The target was a PemK-like, MazF-like toxin of a type II toxin-antitoxin system from Rhizobium.

Target sequence: MSDNRMPPNGSVFQYPYLWKWQQDRGETEGRKERPVCMMLAIPRGKQTHLILLAISGTPPRSDQTALEIPALERRRSGLREWKDGWITVSEYNYDVAETSFYYDPNAEILGQFSKAFLGKVAEAAKPFITQKSAQIKRR

Starting antibody Fv, with its heavy (H:) and light (L:) chains each numbered sequentially: VH: QVQLVQSGAEVKKPGASVKVSCKASGYTFTDNNINWVRQAPGQGLEWMGLIKPTNGITNYAQKLQGRVTMTTDTSTSTAYMELRSLRSDDTAVYYCARIDRYTGRAYWGQGTLVTVSS VL: DIQMTQSPSSLSASVGDRVTITCKASQNIEFSLGWYQQKPGKAPKRLIYSARSLLSGVPSRFSGSGSGTEFTLTISNLQPEDFATYYCQQRSPHSSTFGQGTKLEIK

Computed backbone of the complex, before any changes:
């Protein structure tokens, strides 16, 4: 990894994630911090663009698609105390690390998903990532 | 090794301003936020605010909004905290601090005593 | 701002004892809670982050638990070097708050 400021892909940390349903209600800030997975950190010039997926201890809503997080992956990601966990793949927060009001470079890294599980997450997210409606841009 | 070295103690009169510096070394300055925390004599810790060196964004404790300004100079790896319109209850040790996101470890400056008395 | 209520404000204990310190947040902060130890004349030392994660070099007799609004620091088999003041700290998207502190004194 040539960028020492960014954790590796699959890293899990706290972030004030904004759900699509919250954005649809006109909210901008996120109500609380929750674990997110940084699925991708994309360098573009002097900026790093982040694809952040929400992790929840409750099952997805009927309008969301999520993967259940296996027990081993809950341990790897710092969520070992969780009875159940889901990673939502049908929506994501989009942020720019260097200019963001919301991204905290000091947020502690809770853990990291395996490459195999991250691959499953990425495949499940693929049909949604290309849809503009799945993106929740943070500014 | 990570170090945060603060400016020396100051004695001020009510109504004046104070500017405390915090020089960082041992890490890439723009990789971490700088937090400012104060502690009045015999009292607990009070978070004052933070600054993100990458973009200059600040967040201040609501109690201090309007009286505090935090800045950085990335060319010298130095953070500054200025507190204006000083009152006697601003007498405290002022700390700068950063947290390493990978280890969770906090690094603190040595503290700067600011005494406000007439 | 989120209020953090820490209890007790002070307690006395003997070497070998088990002590418990609690923090209550005024709203759900998930796991965004750290614990600090401070000795007189020194800057605070971080012990625990994300409610439960023990920092490297911190003895295993320290443990954190809780989530949401209620959090606990437990020190088992209390040692002479553990007599200090302990603070919890929460982080929200735009602010942070310390609890008022718990002074742990030797009996």
């Amino acid at each position: 990894m040539s960028d020492n400021r960014m954790p590796p892909n699959g890293s899990v940390f706290q972030y004030p994630y904004l759900w699509k349903w919250q954005q649809d209600r006109g909210e901008t800030e996120g109500r609380k911090e929750r674990p997110v997975c940084m699925m991708l950190a994309i360098p573009r010039g002097k900026q790093t663009h982040l694809i952040l997926l929400a992790i929840s201890g409750t099952p997805p809503r009927s309008d969301q698609t999520a993967l259940e997080i296996p027990a081993l992956e809950r341990r790897r990601s710092g969520l070992r105390e969780w009875k159940d966990g889901w990673i939502t793949v049908s929506e994501y927060n989009y942020d720019v690390a260097e200019t963001s009001f919301y991204y905290d470079p000091n947020a502690e890294i809770l853990g990291q998903f395996s490459k195999a599980f991250l691959g499953k997450v990425a495949e499940a997210a693929k049909p949604f990532i290309t849809q503009k409606s799945a993106q929740i841009k943070r500014r | 090794q990570v170090q945060l070295v603060q400016s020396g103690a100051e004695v001020k009169k009510p109504g004046a301003s104070v500017k405390v510096s915090c020089k960082a070394s041992g890490y890439t300055f723009t990789d971490n936020n700088i937090n400012w925390v104060r502690q009045a004599p015999g009292q607990g810790l009070e978070w004052m605010g933070l600054i993100k060196p990458t973009n200059g964004i600040t967040n201040y404790a609501q109690k201090l909004q309007g009286r505090v300004t935090m800045t950085t100079d990335t060319s010298t790896s130095t953070a500054y905290m200025e507190l204006r319109s000083l009152r006697s209850d601003d007498t405290a040790v002022y700390y700068c601090a950063r947290i390493d996101r990978y280890t969770g470890r906090a690094y603190w400056g040595q503290g700067t005593l600011v005494t406000v008395s007439s | 701002d989120i209020q953090m209520t820490q209890s007790p404000s002070s307690l006395s204990a003997s070497v070998g004892d088990r002590v418990t310190i609690t923090c209550k947040a005024s709203q759900n902060i998930e796991f965004s809670l750290g614990w600090y130890q401070q000795k007189p004349g020194k800057a605070p030392k971080r012990l625990i982050y994300s409610a439960r994660s023990l920092l490297s070099g911190v003895p295993s007799r320290f443990s954190g638990s809780g989530s949401g609004t209620e959090f606990t620091l437990t020190i088992s088999n209390l040692q002479p070097e553990d007599f200090a003041t302990y603070y919890c700290q929460q982080r929200s998207p735009h602010s942070s708050t310390f609890g008022q502190g718990t002074k742990l004194e030797i009996k």

All structures and outcomes below were computed predictions, not experimental measurements.

## Candidate 1: L:S32L

If tested, L:S32L was expected to fall behind the template, the best design so far, which was initially the starting Fv. In CDR-L1, L:S32 had hydrogen-bonded to target E33 (residues without a prefix are the target's). Leucine yielded no reliable complex, perhaps because a larger, nonpolar group suited this polar spot poorly.

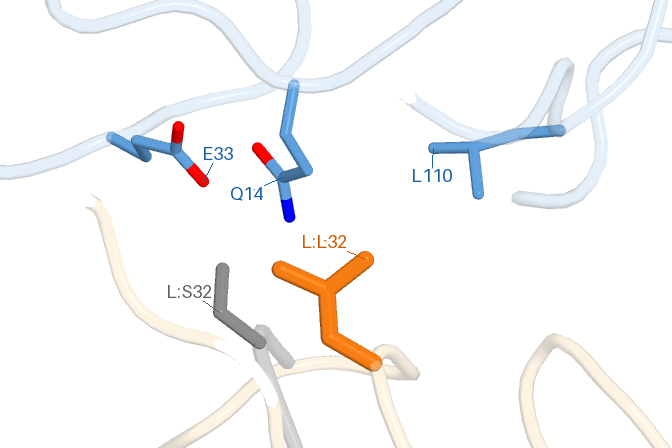
L:S32L beside Q14, E33 and L110, with the old side chain gray, the new one orange and target residues blue. The close-ups each come from a single predicted structure, whose polar contacts are dashed; the text follows the consensus of the predictions, so the two can differ.

## Candidate 2: H:G104K

With H:G104K, the binder was predicted to track the template closely. This CDR-H3 glycine had only grazed E108, whereas lysine lay against E108 and I109 and hydrogen-bonded to the I109 backbone. The added contacts brought no evident gain, and the change was not kept.

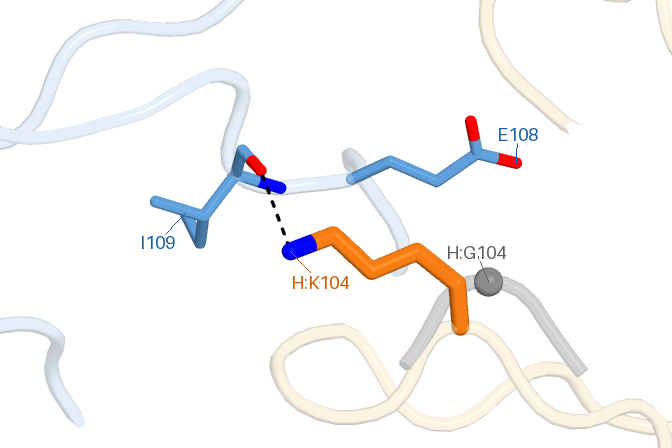
H:G104K with target E108 and I109.

## Candidate 3: H:Y102F+L:E30K

The H:Y102F+L:E30K complex was modelled as less tightly bound than the template's. H:Y102 had rested on P7 and I109, and L:E30 had formed a salt bridge with K32. No dependable pose emerged. Placing lysine opposite K32 was a plausible cause, but could not be separated from losing the tyrosine hydroxyl.

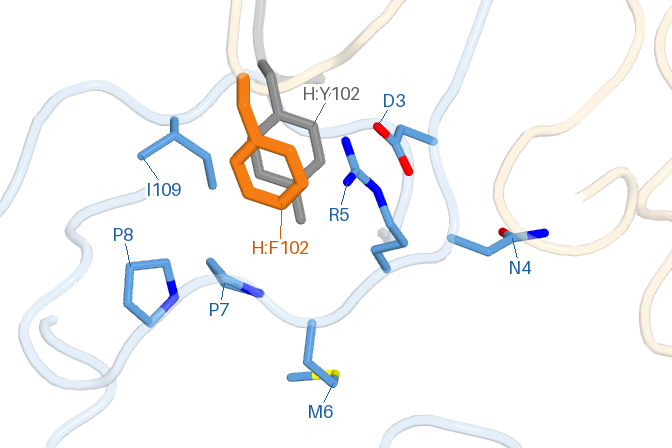
H:Y102F near target D3 to P8 and I109.

## Candidate 4: H:N33R+H:R101K

H:N33R+H:R101K was judged likely to be detrimental to binding. H:N33 had hydrogen-bonded to D104 and N106. In CDR-H3, H:R101 had lain against P7, P105 to A107 and I109, hydrogen-bonding to Y103 and the target backbone. The variant could not be placed with confidence, and either substitution might have disrupted this network.

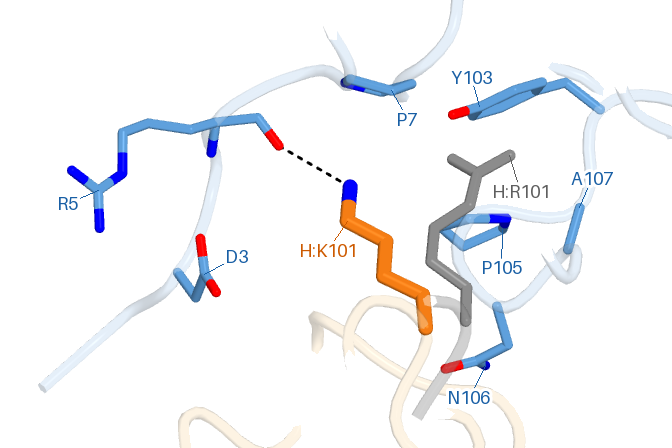
H:R101K among target residues including P7, Y103 and P105 to A107.

## Candidate 5: H:I99S

H:I99S was expected to come out far ahead of the template. The CDR-H3 isoleucine had scarcely reached N106 and E108, while serine made backbone hydrogen bonds with N4 and N106. Because these involved the main chain, the smaller residue probably helped by letting the loop settle against the target. Elsewhere, H:T54 met E98 and L:F31 met L110, although H:N33 lost its packing against N106. This became the template.

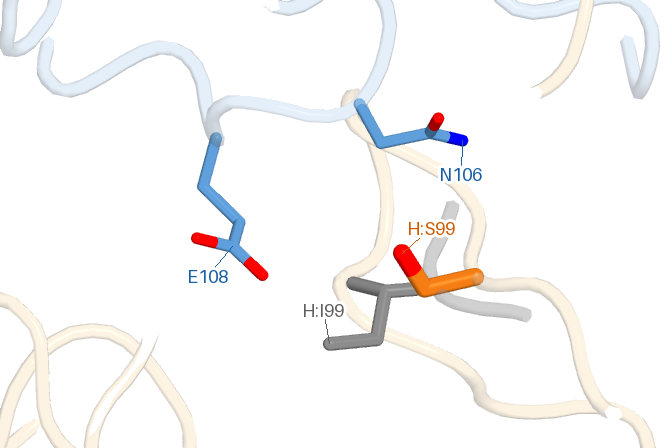
H:I99S with target N106 and E108.

## Candidate 6: H:D100A

Carrying H:D100A, the binder was predicted to underperform the template by a wide margin. The aspartate had only brushed S2 and N4. Alanine packed against D3, H:R98 gained a salt bridge to D3 and further hydrogen bonds appeared, while H:T54 left E98. These contacts did not explain the loss; the aspartate may have supported the shape of CDR-H3.

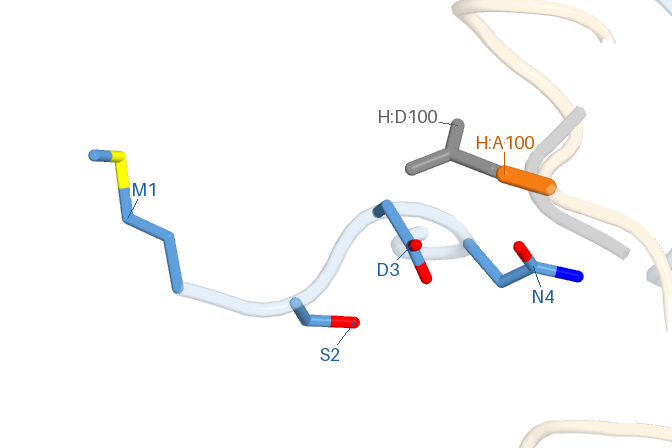
H:D100A beside target M1 to N4.

## Candidate 7: H:N32Y

The H:N32Y complex was computed to bind about as tightly as the template's. In CDR-H1, asparagine had hydrogen-bonded to N4 and N106, whereas tyrosine simply leaned on N106. With small gains and losses elsewhere, packing apparently compensated for the polar contacts. The asparagine was retained.

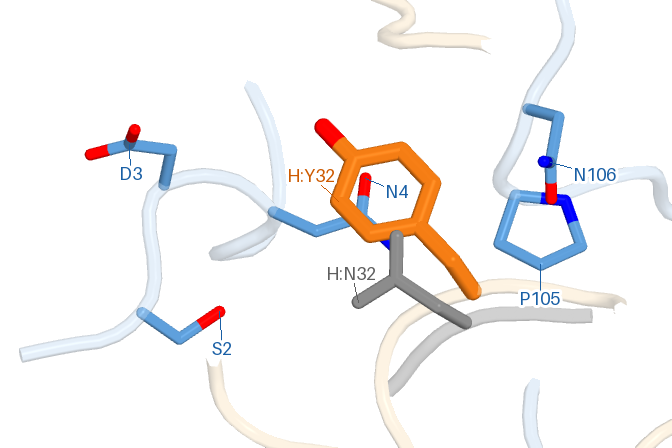
H:N32Y near target S2 to N4, P105 and N106.

## Candidate 8: H:R101Q

H:R101Q was predicted to be highly detrimental to binding. The arginine, which now also contacted N4, was this time changed alone, and no credible complex resulted. Glutamine is shorter and uncharged, and presumably could not replace the guanidinium group's spread of hydrogen-bond donors.

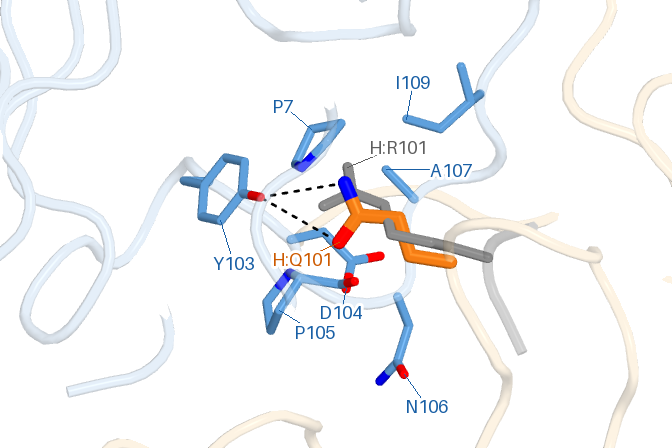
H:R101Q with target P7, Y103 to A107 and I109.

## Candidate 9: H:G104Q

In a test, H:G104Q was expected to finish far behind the template. Replacing the glycine at the edge of E108 left no trustworthy pose. Bulk alone was an inadequate explanation, since lysine had been tolerated. Lysine's charge may have suited E108 better, or H:I99S may since have made the loop less accommodating.

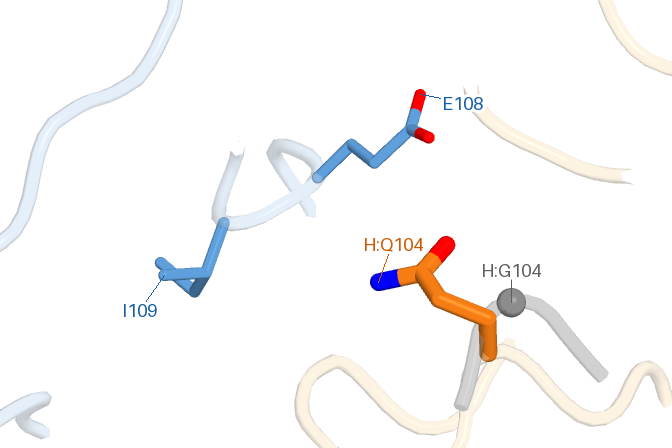
H:G104Q with target E108 and I109.

## Candidate 10: L:S92T

With L:S92T included, predicted binding stayed close to the template's. Both serine and threonine at this CDR-L3 position made only glancing contact with E33 and D104, so the extra methyl group probably had little to engage. Neighboring L:P93 gained packing against Y102 and D104, while L:F31 lost L110. The change was set aside.

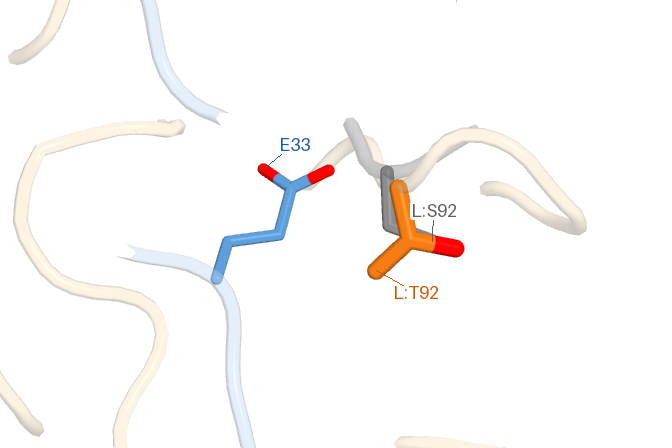
L:S92T beside target E33.

## Candidate 11: H:T54M+L:S53N

The H:T54M+L:S53N complex was modelled as binding more tightly than the template's. In CDR-H2, methionine packed against E98 as threonine had, possibly covering more of its aliphatic stem. In CDR-L2, asparagine just reached R80, where serine had made no consistent contact. Neither change could be credited alone, and both entered the template.

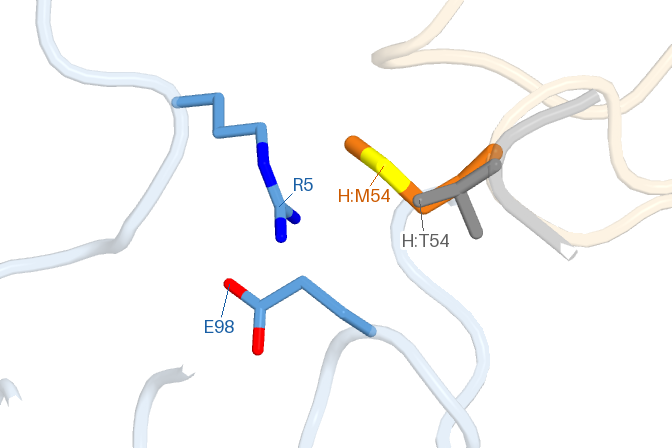
H:T54M with target R5 and E98.

## Candidate 12: H:R101Y

H:R101Y was judged likely to harm binding severely. The arginine's contacts with P7, Y103 and the backbone from P105 to I109 gave way to an unresolved complex. A rigid ring was evidently no substitute, which suggested that the site needed arginine's combination of reach, flexibility and multiple donors.

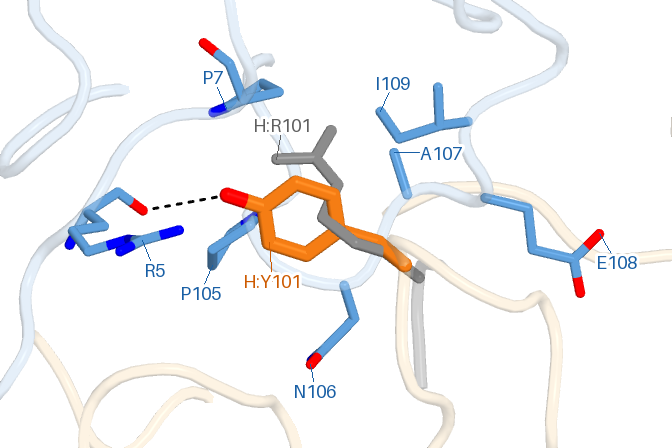
H:R101Y among target R5, P7 and P105 to I109.

## Candidate 13: L:Y49R

If assayed, L:Y49R was expected to trail the template by a long way. This framework tyrosine had packed against E108. Arginine did likewise and added a hydrogen bond to the I109 backbone, so the contacts did not account for the decline. Extra positive charge near L:R46, already paired with E108, or loss of the supporting ring might have been responsible.

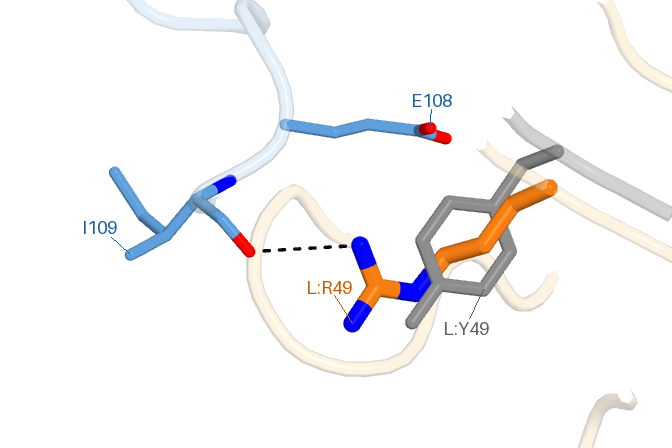
L:Y49R with target E108 and I109.

## Candidate 14: H:N59D+L:S32P

As long as it carried H:N59D+L:S32P, the binder was predicted to underperform the template. H:N59 had skimmed F101, and aspartate made no lasting contact. L:S32 had hydrogen-bonded to Q14 and E33, which proline hardly reached, and L:N28 lost K32. As with leucine, removing the serine hydroxyl was a plausible cost, although the paired changes left this uncertain.

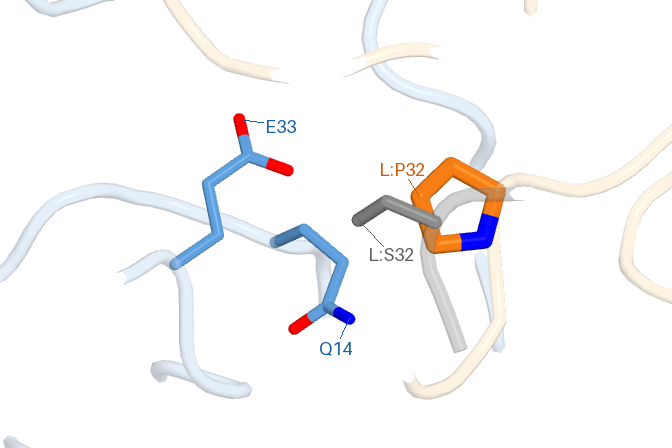
L:S32P beside target Q14 and E33.

## Candidate 15: L:P93V

The L:P93V complex was computed to bind far more tightly than the template's. In CDR-L3, proline had packed against P16 and E33. Valine kept P16, extended to Y102 and D104, and made a backbone hydrogen bond with E33, plausibly through the amide hydrogen that proline lacks.

Nearby, L:E30 and L:F31 gained contacts with Q14, and L:S50 hydrogen-bonded to E108. The L:S32 bond to E33, the L:R91 salt bridge to E108 and the packing of L:E30 on K32 were lost. The change was carried forward.

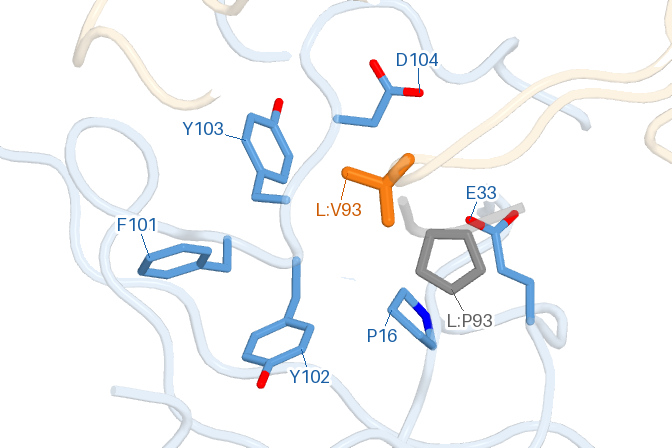
L:P93V with target P16, E33 and F101 to D104.

## Candidate 16: L:R91H+L:V93P

L:R91H+L:V93P was predicted to be strongly detrimental to binding. Histidine hydrogen-bonded to E108 but lacked the arginine's salt bridge with D104 and packing against N106. Proline still touched P16, Y102 and D104, yet the backbone bond to E33 disappeared, as did that between L:F31 and Q14. Reversing the preceding gain could have explained the decline by itself, so the cost of L:R91H remained unknown.

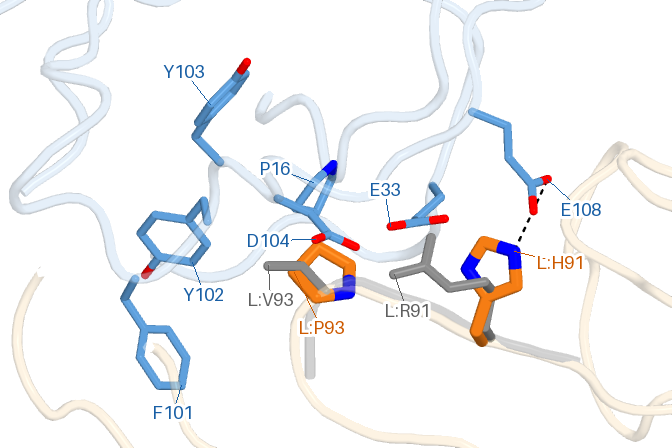
L:R91H+L:V93P with target P16, E33, F101 to D104 and E108.

## The resulting design

Candidate 15 was the best overall. It combined H:T54M+H:I99S+L:S53N+L:P93V, had a confidently modelled interface and was predicted to bind far better than the starting Fv.

Final sequence: VH: QVQLVQSGAEVKKPGASVKVSCKASGYTFTDNNINWVRQAPGQGLEWMGLIKPMNGITNYAQKLQGRVTMTTDTSTSTAYMELRSLRSDDTAVYYCARSDRYTGRAYWGQGTLVTVSS VL: DIQMTQSPSSLSASVGDRVTITCKASQNIEFSLGWYQQKPGKAPKRLIYSARNLLSGVPSRFSGSGSGTEFTLTISNLQPEDFATYYCQQRSVHSSTFGQGTKLEIK

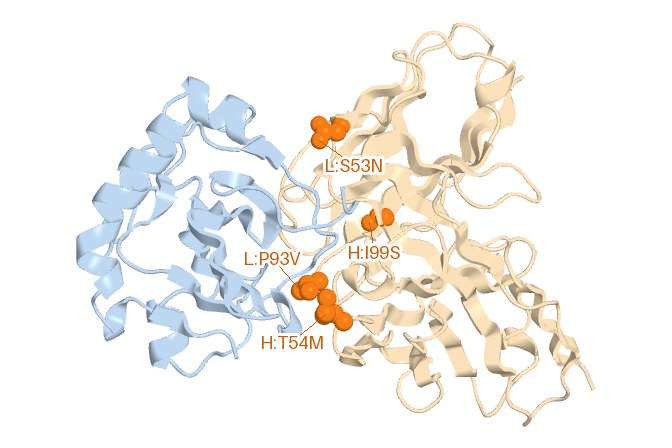
The final complex, with the target pale blue, the binder pale orange and side chains differing from the start as orange spheres.

## What the predictions favored

The predictions favored a binder that gripped the target's Y103 to I109 stretch and adjacent N-terminal residues, with arginine at H:101 at the center. Small amides at H:32 and H:33 supplied hydrogen bonds, while L:R91 and L:R46 paired with D104 and E108. On the light-chain side, the preferred design kept a small polar L:S32 at Q14, an acidic L:E30 opposite K32 and an aromatic L:Y49 against E108.

The largest predicted gains came from serine at H:99 and valine at L:93, both of which formed new backbone hydrogen bonds. H:M54 and L:N53 were supported only as a pair. The models argued against replacing H:R101, and against alanine at H:100, glutamine at H:104, arginine at L:49, leucine at L:32 and proline at L:93. Additional contacts alone were a poor guide to predicted affinity, and lightly contacting residues such as H:D100 were not necessarily free to change.